Engineer: This site mixes glutamates, arginines and serines with few hydrophobic side chains. How does a nanobody grip a surface that water already solvates so well?

The target is a DUF2622 domain-containing protein from Enterobacterales: MARSTFTVRVQLHEADWAQYEKLHAKMEESGYARQVTAESGTTYFLPDGEFSIRSSRQEGEIADEVITIANGVKDNACAVVTKSAGRAIRGLRKA

The starting nanobody, numbered sequentially along its chain, is: EVQLVESGGGVVQPGGSLRLSCVASRITSPIKVMAWYRQTPGNQRDWLATIHLGGSAIYADSVKGRFTVSRDNAKNTVYLQMNSLRPEDTALYYCRDNIEDYWGQGTLVTVSS

The two are predicted to dock like this:
Amino acid sequence: MARSTFTVRVQLHEADWAQYEKLHAKMEESGYARQVTAESGTTYFLPDGEFSIRSSRQEGEIADEVITIANGVKDNACAVVTKSAGRAIRGLRKA
Amino acid sequence: EVQLVESGGGVVQPGGSLRLSCVASRITSPIKVMAWYRQTPGNQRDWLATIHLGGSAIYADSVKGRFTVSRDNAKNTVYLQMNSLRPEDTALYYCRDNIEDYWGQGTLVTVSS
């Protein structure tokens, strides 16, 4: 199965900065990147709670893992996993 | 390239137990993140559990409390201990390298009375 690029958005309900830092660390530990590299070769930081991953999995397989990670940080998290046909970047900080 | 080979599948009665193994070869260092999946014919694969290099693990709700994943880094092996098996656990079980996206061939588990 060909690998696709997925954009992952996680929201922690009523979370503070420390909880988002914990989320970022746990997600990165599991292979979800907090940075993306544009076609130009420039790498950018994604917004808080957003991640990128290349995978041969389907969206639902990724979402099941992601929501489990997020709920381990704070109850009642939500997540959206999108298989990207393309992405455009504006206003993100260079890495 | 990494090769992953699952083993330990078989036929068991409901309520029984099995331990699956996933051996990684052609590696230069232990696999950082390994996961278990299962698939029944005609259905999407279901994520079951993910284990990190240090041994911490997360589980899908459907198997939490019944399945335990562990690893032996000296043997480049990850295990899935399956307890209290049910007929709906019948499936082809795969291990996967979450970082490099390699899959094993699968090992069949049949839970039948």

Analyst: It has to replace that water with well-placed polar partners and close packing. All the structures and binding effects we discuss are computed, not measured.

Engineer: Take the nanobody mutation Ile58Gln. This CDR2 isoleucine packs against the target's Thr68 and Ile69.

Analyst: It is predicted to destabilize the complex greatly, with no reliable pose. A polar amide probably suits this small hydrophobic patch on the helix poorly.

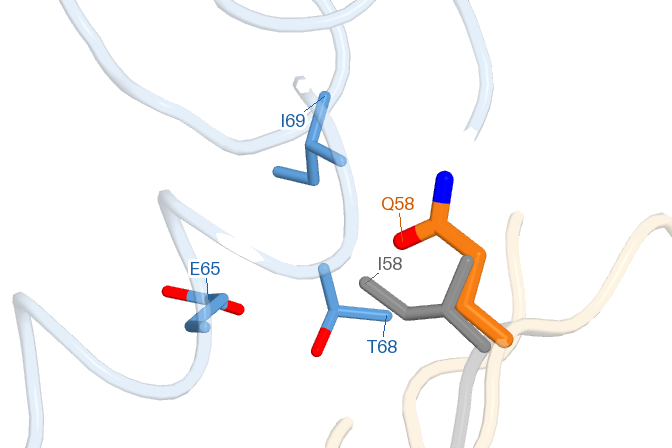
Ile58Gln near target Glu65, Thr68 and Ile69, with the old side chain gray, the new one orange and the target blue. The close-ups each come from a single predicted structure, whose polar contacts are dashed; the text goes by what most predictions agree on, which may be fewer bonds.

Engineer: What about Asp101Gly in CDR3? The aspartate forms a salt bridge with target Arg3, packs against Ser55 and hydrogen-bonds to Ser56's side chain and backbone.

Analyst: A large destabilization is predicted, and the binding mode becomes uncertain. Glycine has no side chain, so it presumably gives up that whole carboxylate network.

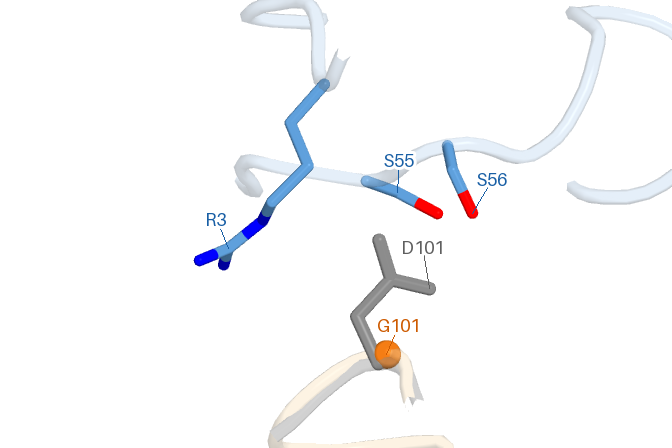
Asp101Gly, laid onto the earlier pose, with target Arg3, Ser55 and Ser56.

Engineer: Consider Ser29Gly+His52Tyr+Asn98Arg. Ser29 has no steady contact, His52 packs against target Glu29 and hydrogen-bonds to Ser30, and Asn98 hydrogen-bonds to target Glu65.

Analyst: This candidate is predicted to destabilize the complex severely, leaving no dependable contacts to read. Arginine may be too long to replace Asn98 despite its complementary charge, but none of the three is isolated.

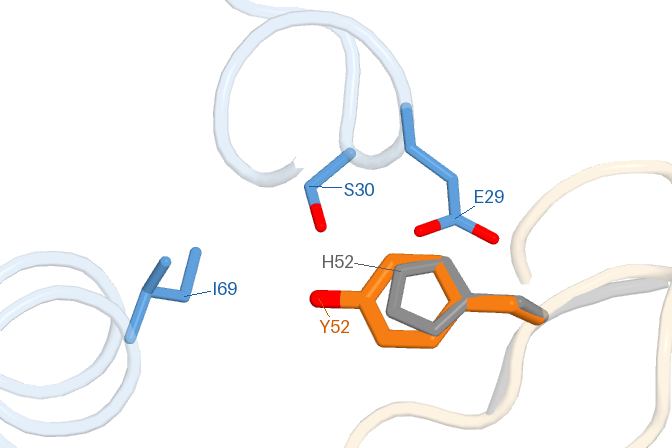
His52Tyr, laid onto the earlier pose, with target Glu29, Ser30 and Ile69.

Engineer: And Val33His? That CDR1 valine rests against target Ser30.

Analyst: The prediction is a much less stable complex, without a trustworthy pose. The space beside Ser30 may be too tight for a ring.

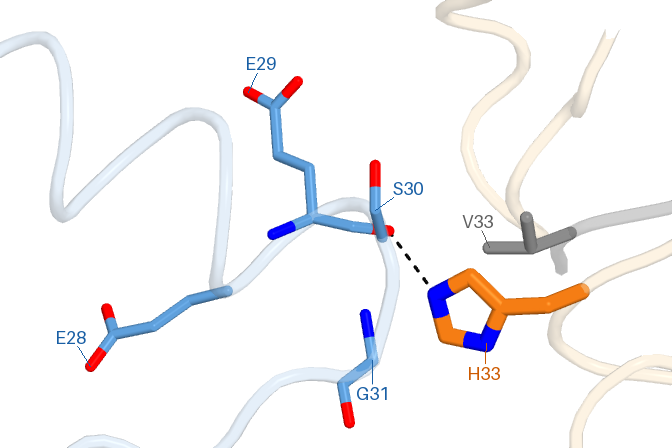
Val33His beside target Glu28, Glu29, Ser30 and Gly31.

Engineer: How does His52Phe+Ser56Thr+Arg96Glu fare? His52 meets target Glu29 and Ser30, and the nanobody's Ser56 grazes Glu29. Arg96 hydrogen-bonds to target Ser55 and packs against Arg57, despite their like charges.

Analyst: It is predicted to destabilize the complex, and its placement is uncertain. Phenylalanine cannot keep the side-chain hydrogen bond to Ser30, which could outweigh any relief of charge repulsion, though the effects are entangled.

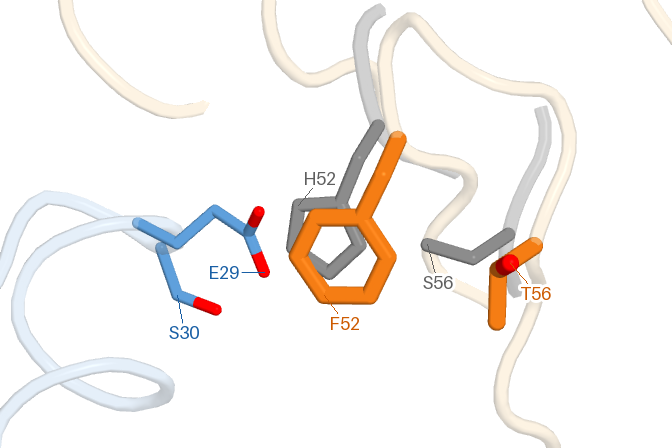
His52Phe+Ser56Thr near target Glu29 and Ser30.

Engineer: What of Ser56Leu alone, at that CDR2 serine brushing target Glu29?

Analyst: Predicted stability falls sharply, and no clear pose emerges. So faint a contact hardly explains that, though leucine may sit badly at a charged edge.

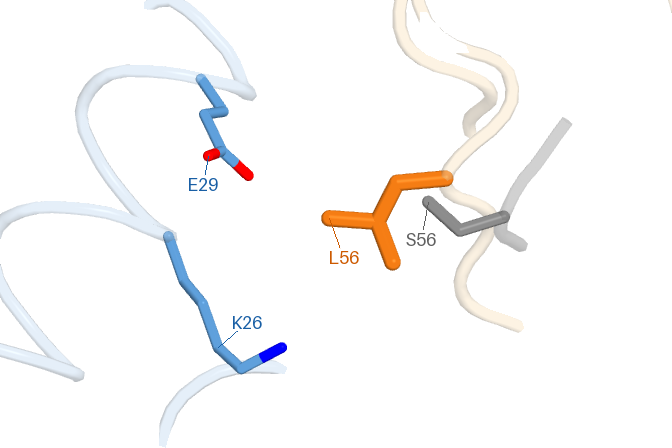
Ser56Leu near target Lys26 and Glu29.

Engineer: Take Ile58Tyr, again at the contact with target Thr68 and Ile69.

Analyst: It is predicted to destabilize the complex heavily, with no settled arrangement. Alongside the glutamine result, this suggests the patch favors a compact aliphatic shape.

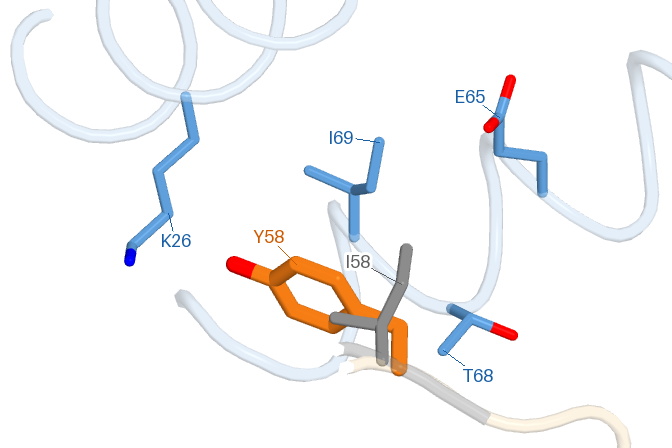
Ile58Tyr with target Lys26, Glu65, Thr68 and Ile69.

Engineer: What does Arg96Trp do? The arginine bonds to target Ser55 and lies against Arg57.

Analyst: Predicted stability is essentially unchanged, so the starting design remains the current lead. Tryptophan still packs against target Arg57, without the repulsion. However, the Ser55 bond goes, as do Ile58's contact with target Thr68 and Asn98's bond to Glu65. Gains and losses plausibly cancel.

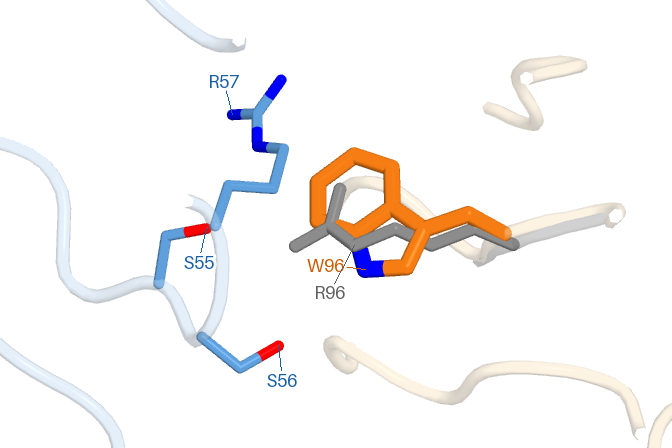
Arg96Trp with target Ser55, Ser56 and Arg57.

Engineer: Consider Arg96Lys+Ile99Pro+Asp101Glu in CDR3. Arg96 meets target Ser55 and Arg57, Ile99 skims Ser30 and Gly31, and Asp101 holds Arg3, Ser55 and Ser56.

Analyst: Together they are predicted to destabilize the complex greatly, and the pose is unresolved. The charges are conserved, so altered reach or a proline-constrained loop may be responsible.

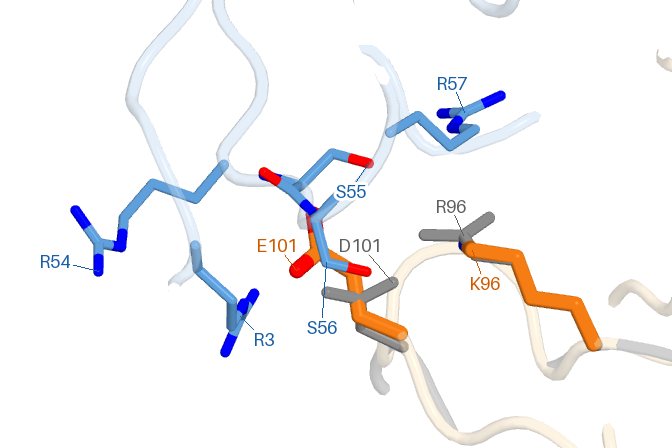
Asp101Glu+Arg96Lys, laid onto the earlier pose, with target Arg3, Arg54, Ser55, Ser56 and Arg57.

Engineer: And Ile58Asn+Arg96Lys+Ile99Val? The old residues meet the target at Thr68 and Ile69, at Ser55 and Arg57, and faintly at Ser30 and Gly31, respectively.

Analyst: A major loss of stability is predicted, with no credible pose. The amide at 58 echoes the glutamine candidate, although the other mutations may contribute.

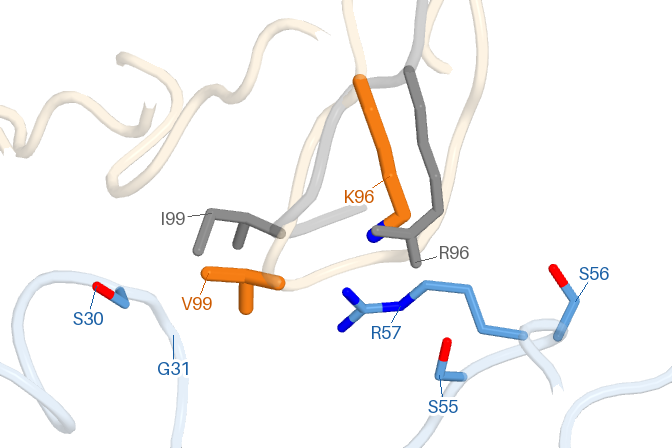
Arg96Lys+Ile99Val with target Ser30, Gly31, Ser55, Ser56 and Arg57.

Engineer: What about Val33Leu+Thr50Ile+Ile58Met? Val33 touches target Ser30, Thr50 hydrogen-bonds to Glu65, and Ile58 covers Thr68 and Ile69.

Analyst: The set is predicted to destabilize the complex strongly, leaving its geometry in doubt. Losing Thr50's hydroxyl could deprive target Glu65 of a partner, while the other two may disturb packing.

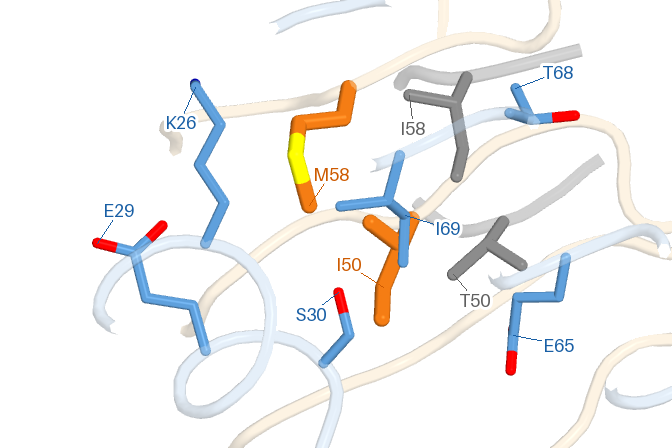
Ile58Met+Thr50Ile with target Lys26, Glu29, Ser30, Glu65, Thr68 and Ile69.

Engineer: Take Ile99Phe, where the isoleucine only just reaches target Ser30 and Gly31.

Analyst: It is predicted to stabilize the complex and becomes the current lead. The ring packs against target Glu29, Ser30 and Gly31, and Asn98 gains a hydrogen bond to Ser30's backbone. Glycine leaves the helix end open, probably letting a flat ring lie close.

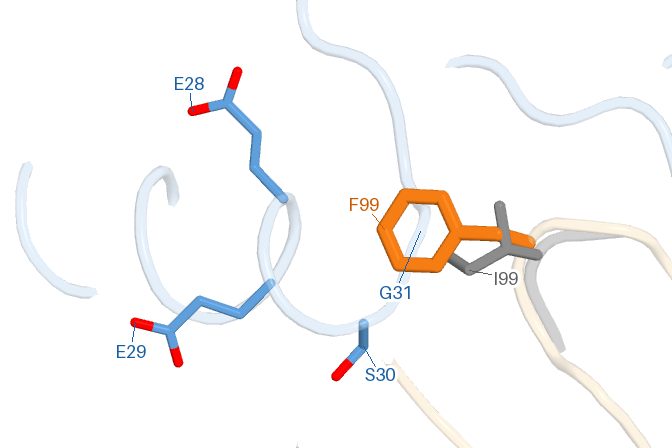
Ile99Phe with target Glu28, Glu29, Ser30 and Gly31.

Engineer: On that lead, consider Ile58Leu+Arg96Asp+Asp101Ser. Ile58 meets target Thr68 and Ile69, Arg96 meets Ser55 and Arg57, and Asp101 engages Arg3, Ser55 and Ser56.

Analyst: The complex is predicted to be far less stable, with no convincing pose. Serine, like glycine, cannot form the salt bridge to target Arg3, which is one possible cause among the three changes.

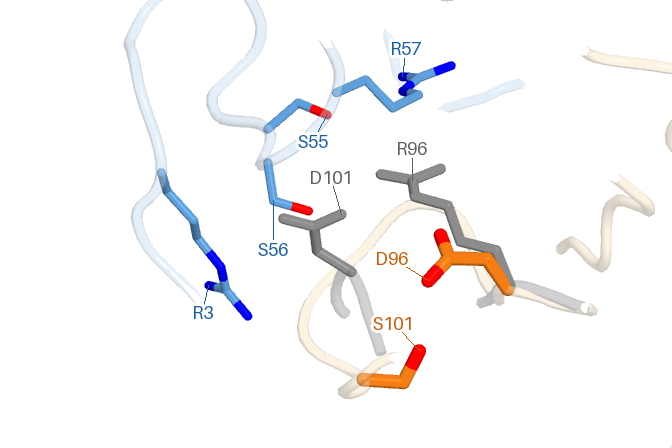
Asp101Ser+Arg96Asp, laid onto the earlier pose, with target Arg3, Ser55, Ser56 and Arg57.

Engineer: And Val33Phe, at the valine against target Ser30?

Analyst: That is predicted to destabilize the complex greatly, and the pose is undetermined. Polar and nonpolar rings both fare badly here, which points to size.

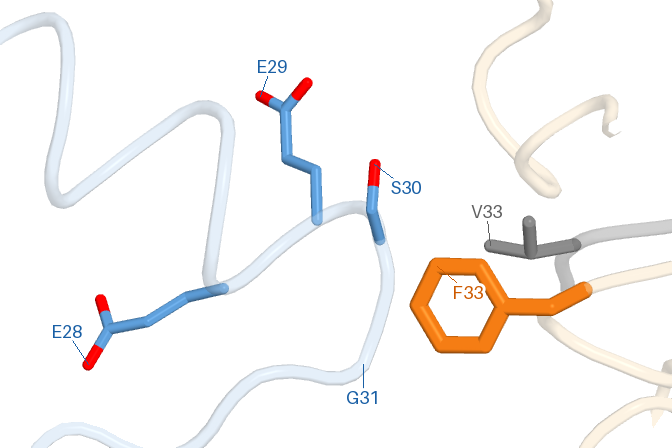
Val33Phe beside target Glu28, Glu29, Ser30 and Gly31.

Engineer: How about His52Tyr+Leu53Lys+Glu100Asn? His52 contacts target Glu29 and Ser30, Leu53 has no steady partner, and Glu100's backbone hydrogen-bonds to target Arg3.

Analyst: This combination is predicted to stabilize the complex and is carried forward as the current lead. Tyr52 keeps both contacts, including the hydrogen bond, and adds packing against target Lys26. Lys53 stays unengaged, and Asn100 retains the backbone bond. The extra packing may help, as may a more positive net charge near the target's glutamates, so no single mutation earns the credit. Tyr52's earlier poor showing probably reflects its companions or the different background.

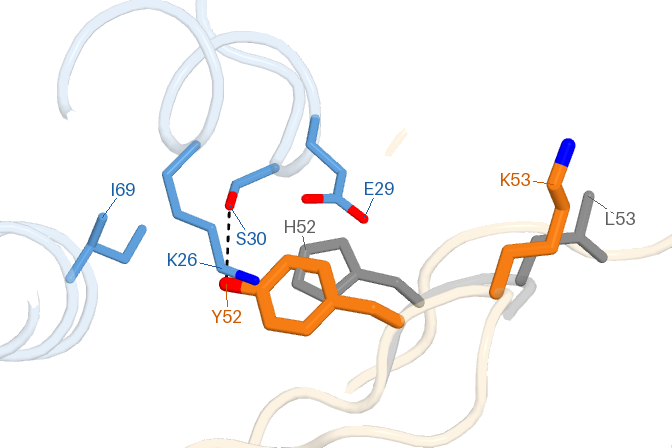
His52Tyr+Leu53Lys with target Lys26, Glu29, Ser30 and Ile69.

Engineer: Consider Arg96Asp+Asn98Tyr+Phe99Tyr. Arg96 meets target Ser55 and Arg57, Asn98 bonds to Glu65, and Phe99 now lies on Glu29 and Gly31.

Analyst: A steep drop in stability is predicted, with no firm pose. As with arginine, a bulky residue at 98 may disrupt the bond to target Glu65, though it does not change alone.

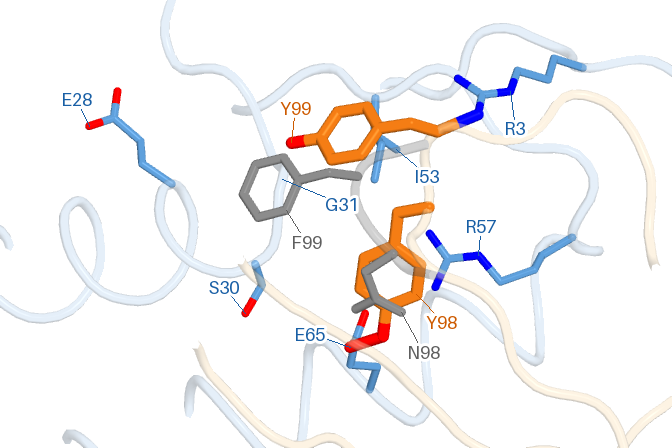
Asn98Tyr+Phe99Tyr with target Arg3, Glu28, Ser30, Gly31, Ile53, Arg57 and Glu65.

Engineer: What of Thr50Lys+Phe99Tyr+Asp101Tyr? Thr50 bonds to target Glu65, Phe99 covers Glu29 and Gly31, and Asp101 ties together Arg3, Ser55 and Ser56.

Analyst: They are predicted to destabilize the complex severely, and contacts cannot be assigned. Losing the carboxylate again is a likely contributor, and lysine may overshoot target Glu65.

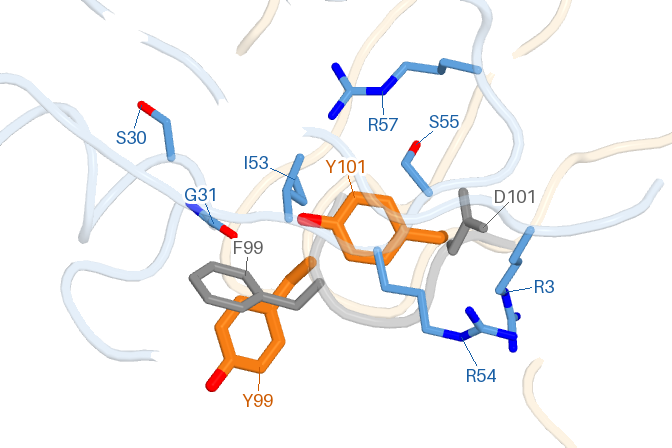
Asp101Tyr+Phe99Tyr, laid onto the earlier pose, with target Arg3, Ser30, Gly31, Ile53, Arg54, Ser55 and Arg57.

Engineer: Which design comes out best overall?

Analyst: The one carrying His52Tyr+Leu53Lys+Ile99Phe+Glu100Asn. It is predicted to form a far more stable complex than the start, with moderate confidence in the interface.

Its sequence is: EVQLVESGGGVVQPGGSLRLSCVASRITSPIKVMAWYRQTPGNQRDWLATIYKGGSAIYADSVKGRFTVSRDNAKNTVYLQMNSLRPEDTALYYCRDNFNDYWGQGTLVTVSS

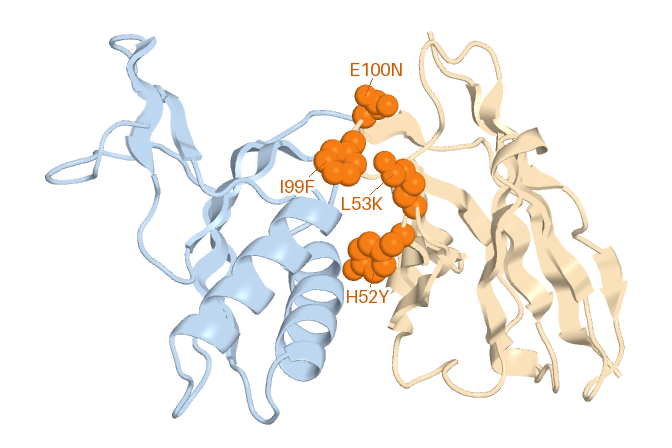
The final complex, with the target pale blue, the nanobody pale orange and the mutated side chains as orange spheres.

Engineer: So what does this target want from a binder?

Analyst: The predictions favor aromatic packing around the target's Lys26 to Gly31, from Phe99 and, less certainly, Tyr52. They favor keeping Asp101 against target Arg3 and Ser56, Ile58 on Thr68 and Ile69, and the short polar Thr50 and Asn98 at Glu65, although those last two only change in combinations. Position 96 accepts arginine or tryptophan against target Arg57.

The unmutated framework also carries the modelled interface: Tyr37 and Trp103 meet target Arg57, Gln44 bonds to Gln58, Arg45 pairs with Glu61, and Trp47 lies across Asp64, Glu65 and Thr68. On the nanobody, the predictions argue against rings at 33, leucine at 56, amides or bulky aromatics at 58, and removing the carboxylate at 101.